# Mutating an antibody Fv against acylphosphatase

Target, acylphosphatase: MYMRKRAHVLISGRVQGVWFRVNTKDRAQQLGVKGWVRNTPDGKVEALFEGEEEGVKQMIEWCREGPPLAKVSEVKVKWEEPENDFKGFSIRY

Starting Fv: VH: QVQLVQSGAEVKKPGASVKVSCKGSGYFDNSNYIHWVRQAPGQRLEWIGEIFPLNGDAKYNQKFKGRVTLTVDISASTAYMELSSLRSEDTAVYYCARPPDPDDEENDEAIWGQGTLVTVSS VL: DVVMTQSPLSLPVTPGEPASISCRSSQSLSYDGKPRFLNWYLQKPGQSPQLLIYGLSNRDSGVPDRFSGSGSGTDFTLKISRVEAEDVGVYYCMQELHYPPTFGQGTKVEIK

The two are predicted to dock like this:
């Protein structure tokens, strides 16, 4: 039985201006994960992932590496109760 | 209109250092890197490195290992590239540039400085 | 370092006609199935380089729609659908997937 999970993620390092949000969206779509990703004013990337547990875990694992131009120093994860209220995955501005 | 204005041409001897400045209007926003590129006479463009103005994080082409330092003075809206232990093959025009944000359609304008000729001769 | 090879190195053109510049990389520029790490620059006579195309096919702000980029894997193309006199200069491709980013040797476009 596959469990649905929701993770709120904050990614630090060299993470803005390196295709992070586009690659997050691409991978979330490939994995069937819903939610959003955005840049924060203090130079981080923030995301919300909701979907099947394995897909959400794979998204988080990928965030620790990031796209090729990124250098991730830290990924903070807060697990939340799934609300199942997203239709897809979007970039927020 | 955003502009990047670089310091003037320099003539240096081998073994010296040079520090090129790159001053911008409004370019120190949180999401844009400053890149440095050079072009030796008759040669292709060569990437030197990049710096994130907000926190000073820099990444360098290993070809220049230990010889290049990138810094930013946010209060002066100025990025700097310092190249030490100069050799004759470092003679080039040095450019600073702000690339577009690849993830943000509204911030996709690339801006280049006018270039700074550095001549290294004995 | 990834070697970027452009063809042709010299391209005489007639205004109003299409033009095409080829760029080949020594390594694949695909990541996660997407070939978005290829840029094109134009350096007009006496000027700094200017970005034309980023992320394979995205035109930079203010770049006319007669410029388009395409390609995959190791083979990439810049097309100019209708060359204008202002398009003369040296065109460079650049990859940014593999550090350090590297540029092609350039294609000099000039009016016949």
């Amino acid at each position: 039985m596959y469990m649905r999970k929701r993770a709120h993620v904050l990614i630090s390092g060299r993470v803005q201006g390196v295709w992070f949000r586009v690659n997050t969206k691409d991978r979330a779509q490939q994995l069937g994960v819903k939610g959003w990703v955005r840049n924060t004013p203090d130079g981080k990337v923030e995301a919300l992932f909701e979907g099947e547990e394995e897909g959400v875990k794979q998204m988080i694992e990928w965030c620790r590496e990031g796209p090729p131009l990124a250098k991730v120093s830290e990924v903070k994860v807060k697990w939340e109760e799934p609300e199942n209220d997203f239709k897809g995955f979007s970039i927020r501005y | 209109q955003v502009q990047l204005v670089q310091s003037g041409a320099e003539v240096k001897k081998p073994g010296a250092s040079v520090k090129v400045s790159c001053k911008g209007s409004g370019y120190f926003d949180n999401s844009n890197y400053i890149h440095w590129v050079r072009q030796a006479p008759g040669q292709r463009l060569e990437w030197i490195g990049e710096i994130f103005p907000l926190n000073g994080d820099a990444k360098y082409n290993q070809k220049f290992k230990g010889r290049v330092t990138l810094t930013v003075d946010i209060s002066a809206s100025t990025a700097y590239m310092e190249l030490s232990s100069l050799r004759s093959e470092d003679t080039a025009v040095y450019y600073c540039a702000r690339p577009p944000d690849p993830d943000d359609e509204e911030n996709d304008e690339a801006i280049w400085g006018q270039g700074t000729l550095v001549t290294v001769s004995s | 370092d990834v070697v970027m090879t452009q063809s042709p190195l010299s391209l005489p053109v007639t205004p109003g006609e299409p033009a095409s510049i080829s760029c080949r990389s020594s390594q694949s520029l695909s990541y996660d199935g997407k070939p978005r790490f290829l840029n094109w620059y134009l350096q007009k006579p006496g000027q700094s380089p200017q970005l034309l195309i980023y992320g394979l096919s995205n035109r930079d702000s203010g770049v006319p729609d007669r410029f388009s980029g395409s390609g995959s894997g190791t083979d990439f193309t810049l097309k100019i659908s209708r060359v204008e006199a202002e398009d003369v200069g040296v065109y460079y491709c650049m990859q940014e997937l593999h550090y350090p980013p590297t540029f092609g040797q350039g294609t000099k476009v000039e009016i016949k």

The site combines loop residues W19, P68 and L69, which offer nonpolar surface, with charged R14, R21, D26 and R27. Binder residues are marked VH or VL, unmarked residues belong to the target, and numbering runs sequentially along each chain.

All structures and binding changes here are computed rather than measured. Each mutant is built on the best design so far, the baseline, and compared with it.

## VL Y to F at position 31, G to D at position 55

Problem: How does this mutant compare with the baseline in affinity?

Solution: It is predicted to fall far short. In the baseline, VL Y31 rests against N23, P67 and P68 and hydrogen-bonds to W62, while VL G55 grazes W19. Phenylalanine lacks the hydroxyl, and aspartate adds charge near a nonpolar ring. Either could be costly, but the mutant cannot be placed reliably.

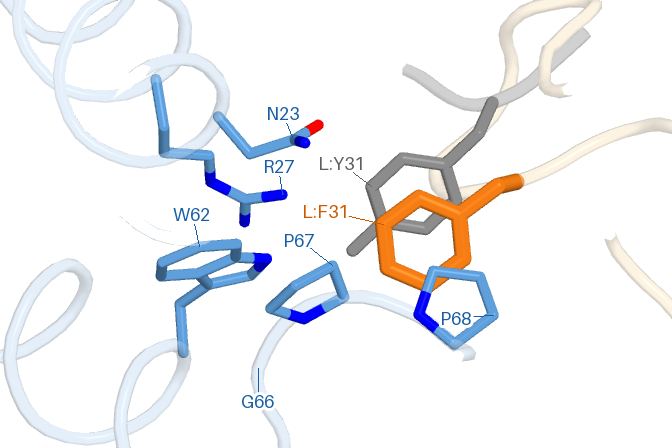
VL Y to F at position 31 near N23, W62, P67 and P68, with the old side chain gray, the new orange and target residues blue. In every panel, a dashed line is a polar contact in that particular model; a bond that most other predictions lack is treated as absent in the text.

## VH A to T at position 58, VL D to K at position 32

Problem: State whether this pair is favourable or unfavourable for binding.

Solution: Unfavourable, by prediction. VH A58 only brushes R14, whereas VL D32 forms a salt bridge with R27 that lysine cannot make. The mutant's own contacts are uncertain.

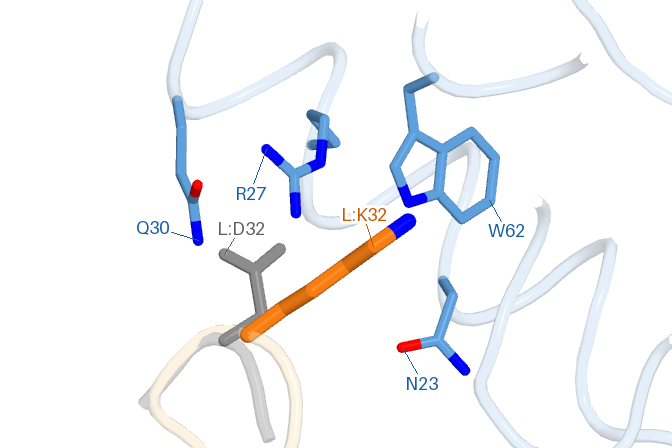
VL D to K at position 32, laid onto the baseline pose near R27, Q30 and W62.

## VL D to K at position 32

Problem: Would this mutation alone make the binder better?

Solution: Probably not; it looks worse. No dependable structure emerges, but in this background the charge reversal is enough to hurt, plausibly by replacing attraction to R27 with repulsion.

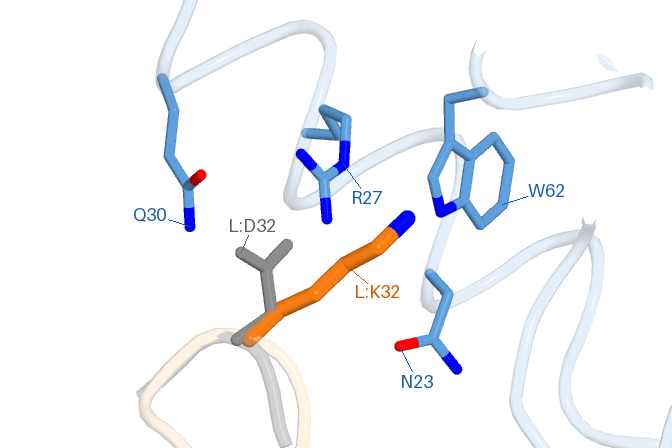
VL D to K at position 32, overlaid on the baseline pose beside N23, R27 and Q30.

## VL Y to S at position 31, R to K at position 36

Problem: Would these mutations hurt how the binder sticks?

Solution: Yes, they are predicted to hurt badly. Serine is probably too small to replace the VL Y31 ring against P67 and P68. VL R36 lies against W19 and pairs with D26, and lysine retains its charge. With no trustworthy pose, the blame cannot be divided.

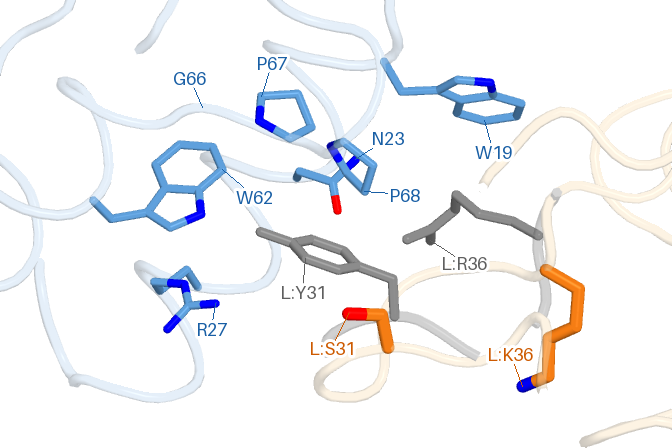
VL Y to S at position 31 and R to K at position 36, laid onto the baseline pose near W19, W62 and P68.

## VL F to Y at position 37

Problem: Could this mutation cost the binder some grip?

Solution: No, the modelled grip tightens, and this mutant replaces the starting design as baseline. The ring still meets W19 and L69, and the added hydroxyl hydrogen-bonds to N23, a likely source of the gain. Elsewhere, VH S31 gains a hydrogen bond to Q16.

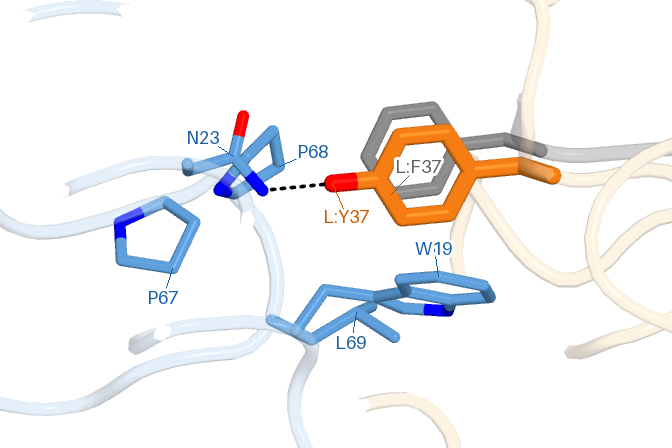
VL F to Y at position 37, with W19, N23 and L69.

## VH S to G at position 31

Problem: How does this mutant's affinity compare with the baseline's?

Solution: The predictions match closely, so the baseline stays. Glycine gives up the hydrogen bond to Q16 and only skims Q16 and G17, while VH L54 loses contact with D42. Neither interaction seems essential.

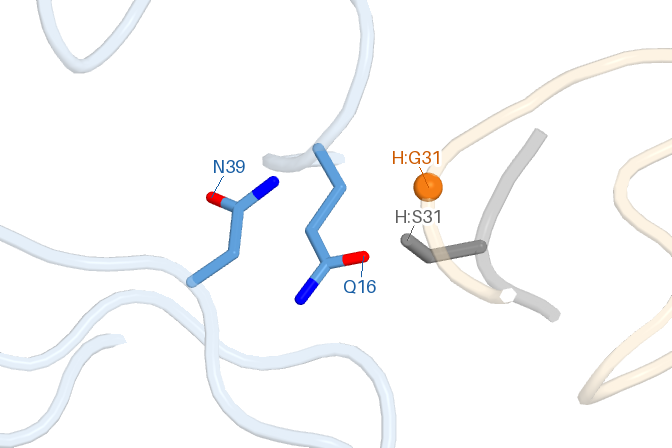
VH S to G at position 31, with Q16 and N39.

## VL Y to A at position 31, R to K at position 36

Problem: State whether these mutations favour binding.

Solution: They are computed to be unfavourable. VL A31 reaches only P68, losing N23, P67 and the hydrogen bond to W62. The VH S31 bond to Q16 also goes. VL K36 preserves the W19 contact and D26 salt bridge, which makes the missing tyrosine the likelier cause.

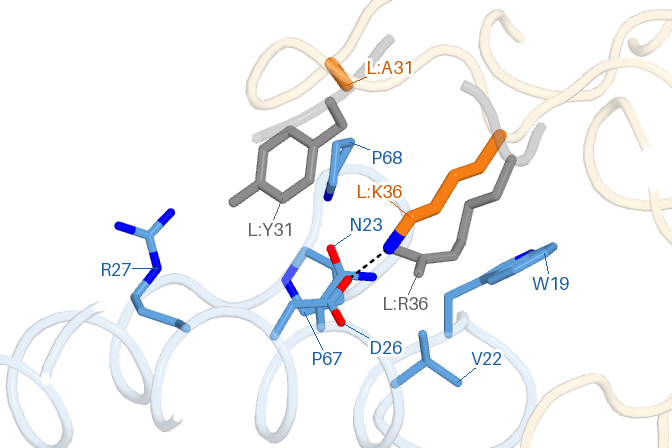
VL Y to A at position 31 and R to K at position 36, with W19, N23, D26 and P68.

## VH P to V at position 53, VL L to Y at position 97

Problem: Would this pair improve the binder?

Solution: Probably, yes, and both mutations join the baseline. VH position 53 makes no lasting target contact with either residue. VL Y97 sits against P68 as leucine does, and aromatic faces generally suit proline rings. VH Y33 gains a hydrogen bond to the Q16 backbone and VL Y37 reaches P68, while VH S31 loses its Q16 bond. Neither mutation can be credited alone.

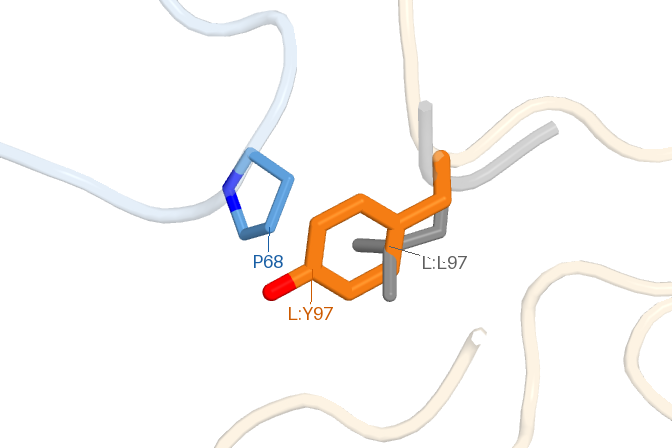
VL L to Y at position 97, beside P68.

## VH P to M at position 102, VL R to Y at position 36

Problem: Would these mutations weaken the binder's hold?

Solution: Yes, the predicted loss is large. VH M102 keeps proline's contact with W19 but loses G17. VL Y36 keeps W19 and adds V22, yet offers D26 only a hydrogen bond instead of a salt bridge, and drops arginine's current hydrogen bond to N23. Lost charge pairing and altered loop shape may both contribute.

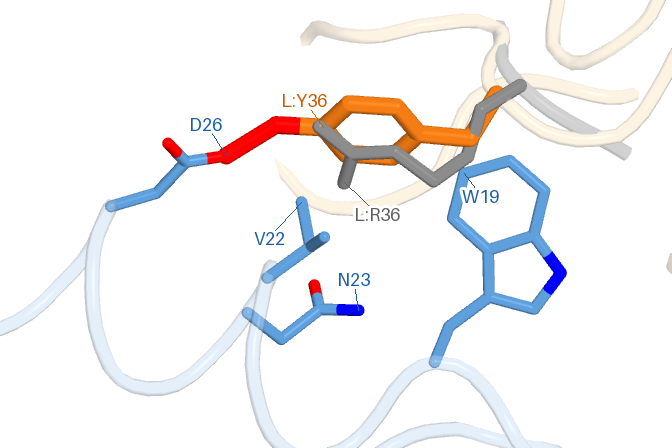
VL R to Y at position 36, with W19, V22, N23 and D26.

## VH P to G at position 102, VL D to A at position 32

Problem: Could this pair cost the binder some grip?

Solution: Yes, the computed grip loosens. VH G102 leaves G17 and hardly reaches W19. VL A32 forfeits the R27 salt bridge and a hydrogen bond to Q30, and VH K59 parts from R14. Both smaller residues surrender contacts, and glycine may also make CDR-H3 floppier.

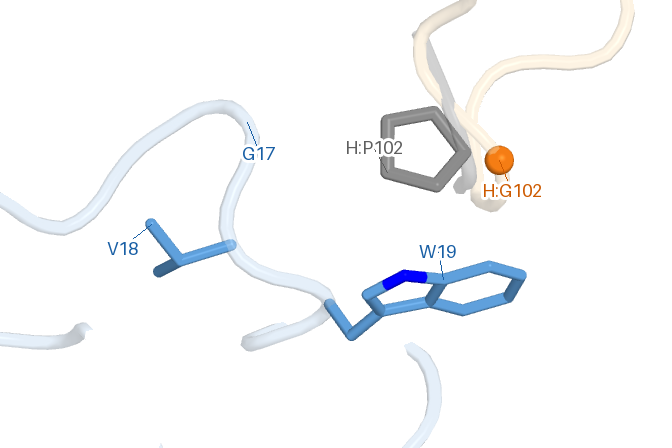
VH P to G at position 102, with G17, V18 and W19.

## VL D to K at position 32, P to L at position 101

Problem: How does this mutant compare with the baseline in affinity?

Solution: It is predicted to outperform the baseline and takes its place. VL K32 trades the R27 and Q30 bonds for glancing contact with W62 and E65. VL L101 just reaches L69, where proline has no steady contact. VL Y31 gains hydrogen bonds to E65 and the G66 backbone, VL E96 gains one to W19, and VH K59 loses its packing against R14.

Because this lysine alone harms the starting design, its effect may depend on the leucine or on the mutations already adopted.

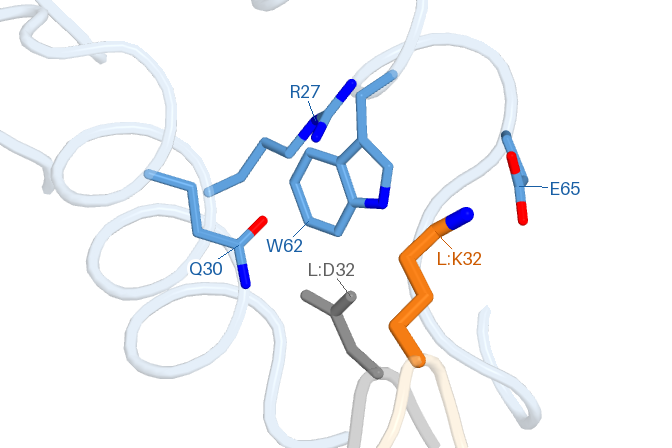
VL D to K at position 32, with R27, Q30, W62 and E65.

## VH D to T at position 103, VL Y to R at position 31

Problem: State whether this pair is favourable or unfavourable for binding.

Solution: Strongly unfavourable, in the model. In the baseline, VH D103 hydrogen-bonds to the backbone of F20, R21 and V22 and forms a salt bridge with R21. A carboxylate suits the exposed amides at the start of a helix, which neutral threonine probably satisfies less well. The mutant also loses the well-connected VL Y31 ring, and its own pose is unresolved.

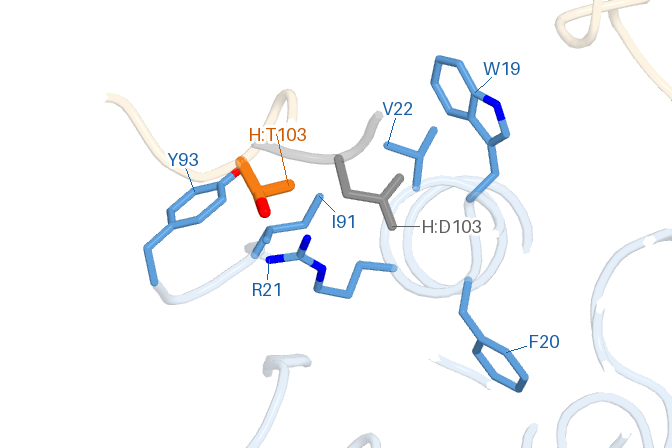
VH D to T at position 103, laid onto the baseline pose near F20, R21, V22 and Y93.

## VL G to E at position 55, Y to R at position 97

Problem: Would these mutations make the binder better?

Solution: Probably not; it looks far worse. VL E55 presses on W19, which glycine only grazes, and VL R97 still meets P68. New contacts even appear elsewhere with R14 and R21, so the contacts do not explain the result. Burying charges against nonpolar rings is one possible cost.

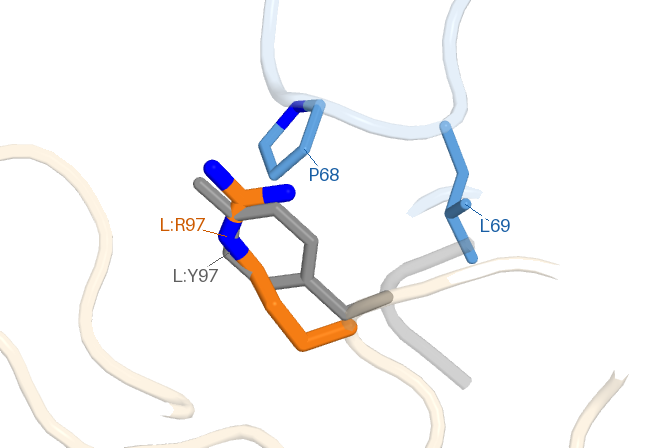
VL Y to R at position 97, with P68 and L69.

## VL P to N at position 35, H to Q at position 98

Problem: Would this pair hurt how the binder sticks?

Solution: No, it is actually expected to help, and both mutations enter the baseline. VL position 35 has no persistent target contact before or after, and VL position 98 only brushes L69 either way. The contacts leave this gain unexplained.

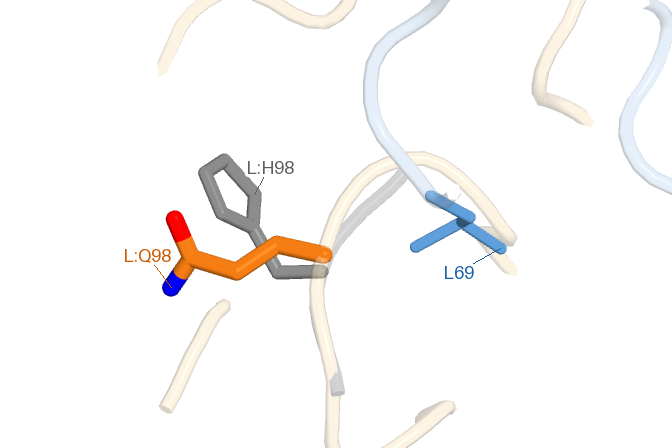
VL H to Q at position 98, beside L69.

## VH L to Y at position 54

Problem: Could this mutation cost the binder some grip?

Solution: Yes, the predicted grip loosens, so leucine stays. VH L54 rests against D42, whereas tyrosine merely skims P41 and may fit this loop poorly. Elsewhere, VH Y33 leans on Q16, VH E50 pairs with R14, and VH K59 no longer sits near that like charge, but these changes do not compensate.

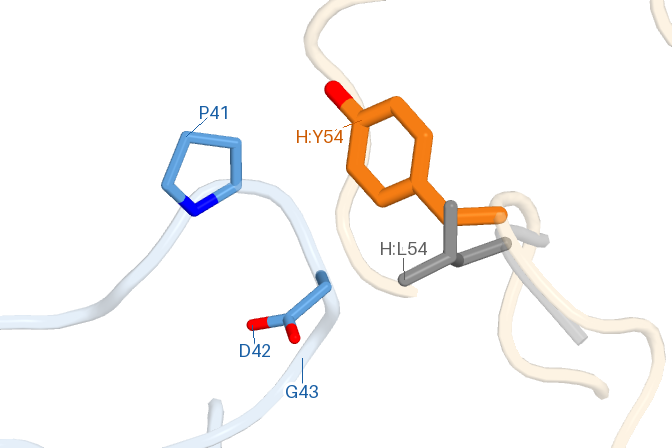
VH L to Y at position 54, with P41, D42 and G43.

## The resulting design and what the target wants

The best design is: VH: QVQLVQSGAEVKKPGASVKVSCKGSGYFDNSNYIHWVRQAPGQRLEWIGEIFVLNGDAKYNQKFKGRVTLTVDISASTAYMELSSLRSEDTAVYYCARPPDPDDEENDEAIWGQGTLVTVSS VL: DVVMTQSPLSLPVTPGEPASISCRSSQSLSYKGKNRYLNWYLQKPGQSPQLLIYGLSNRDSGVPDRFSGSGSGTDFTLKISRVEAEDVGVYYCMQEYQYPLTFGQGTKVEIK

It is predicted to bind far better than the start. It carries VH P to V at position 53 and, in VL, D to K at 32, P to N at 35, F to Y at 37, L to Y at 97, H to Q at 98 and P to L at 101.

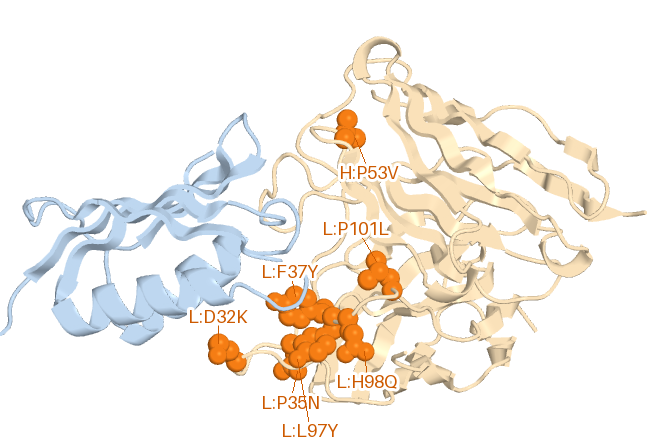
The final complex, with the target pale blue, the binder pale orange and side chains that differ from the start as orange spheres.

The predictions favour tyrosines around P68, at VL positions 31, 37 and 97, with the first two also hydrogen-bonding to W62 and N23 respectively. Only the gain at VL 37 is isolated by a single mutation. They also favour keeping aspartate at VH 103 against the helix start, proline at VH 102 against G17 and W19, and a positive side chain at VL 36 for D26, although this evidence comes from paired mutations. The preferred charge at VL 32 appears to depend on its surroundings.

The same predictions argue against replacing VL Y31, putting tyrosine at VH 54, or introducing charges together at VL 55 and 97, beside W19 and P68.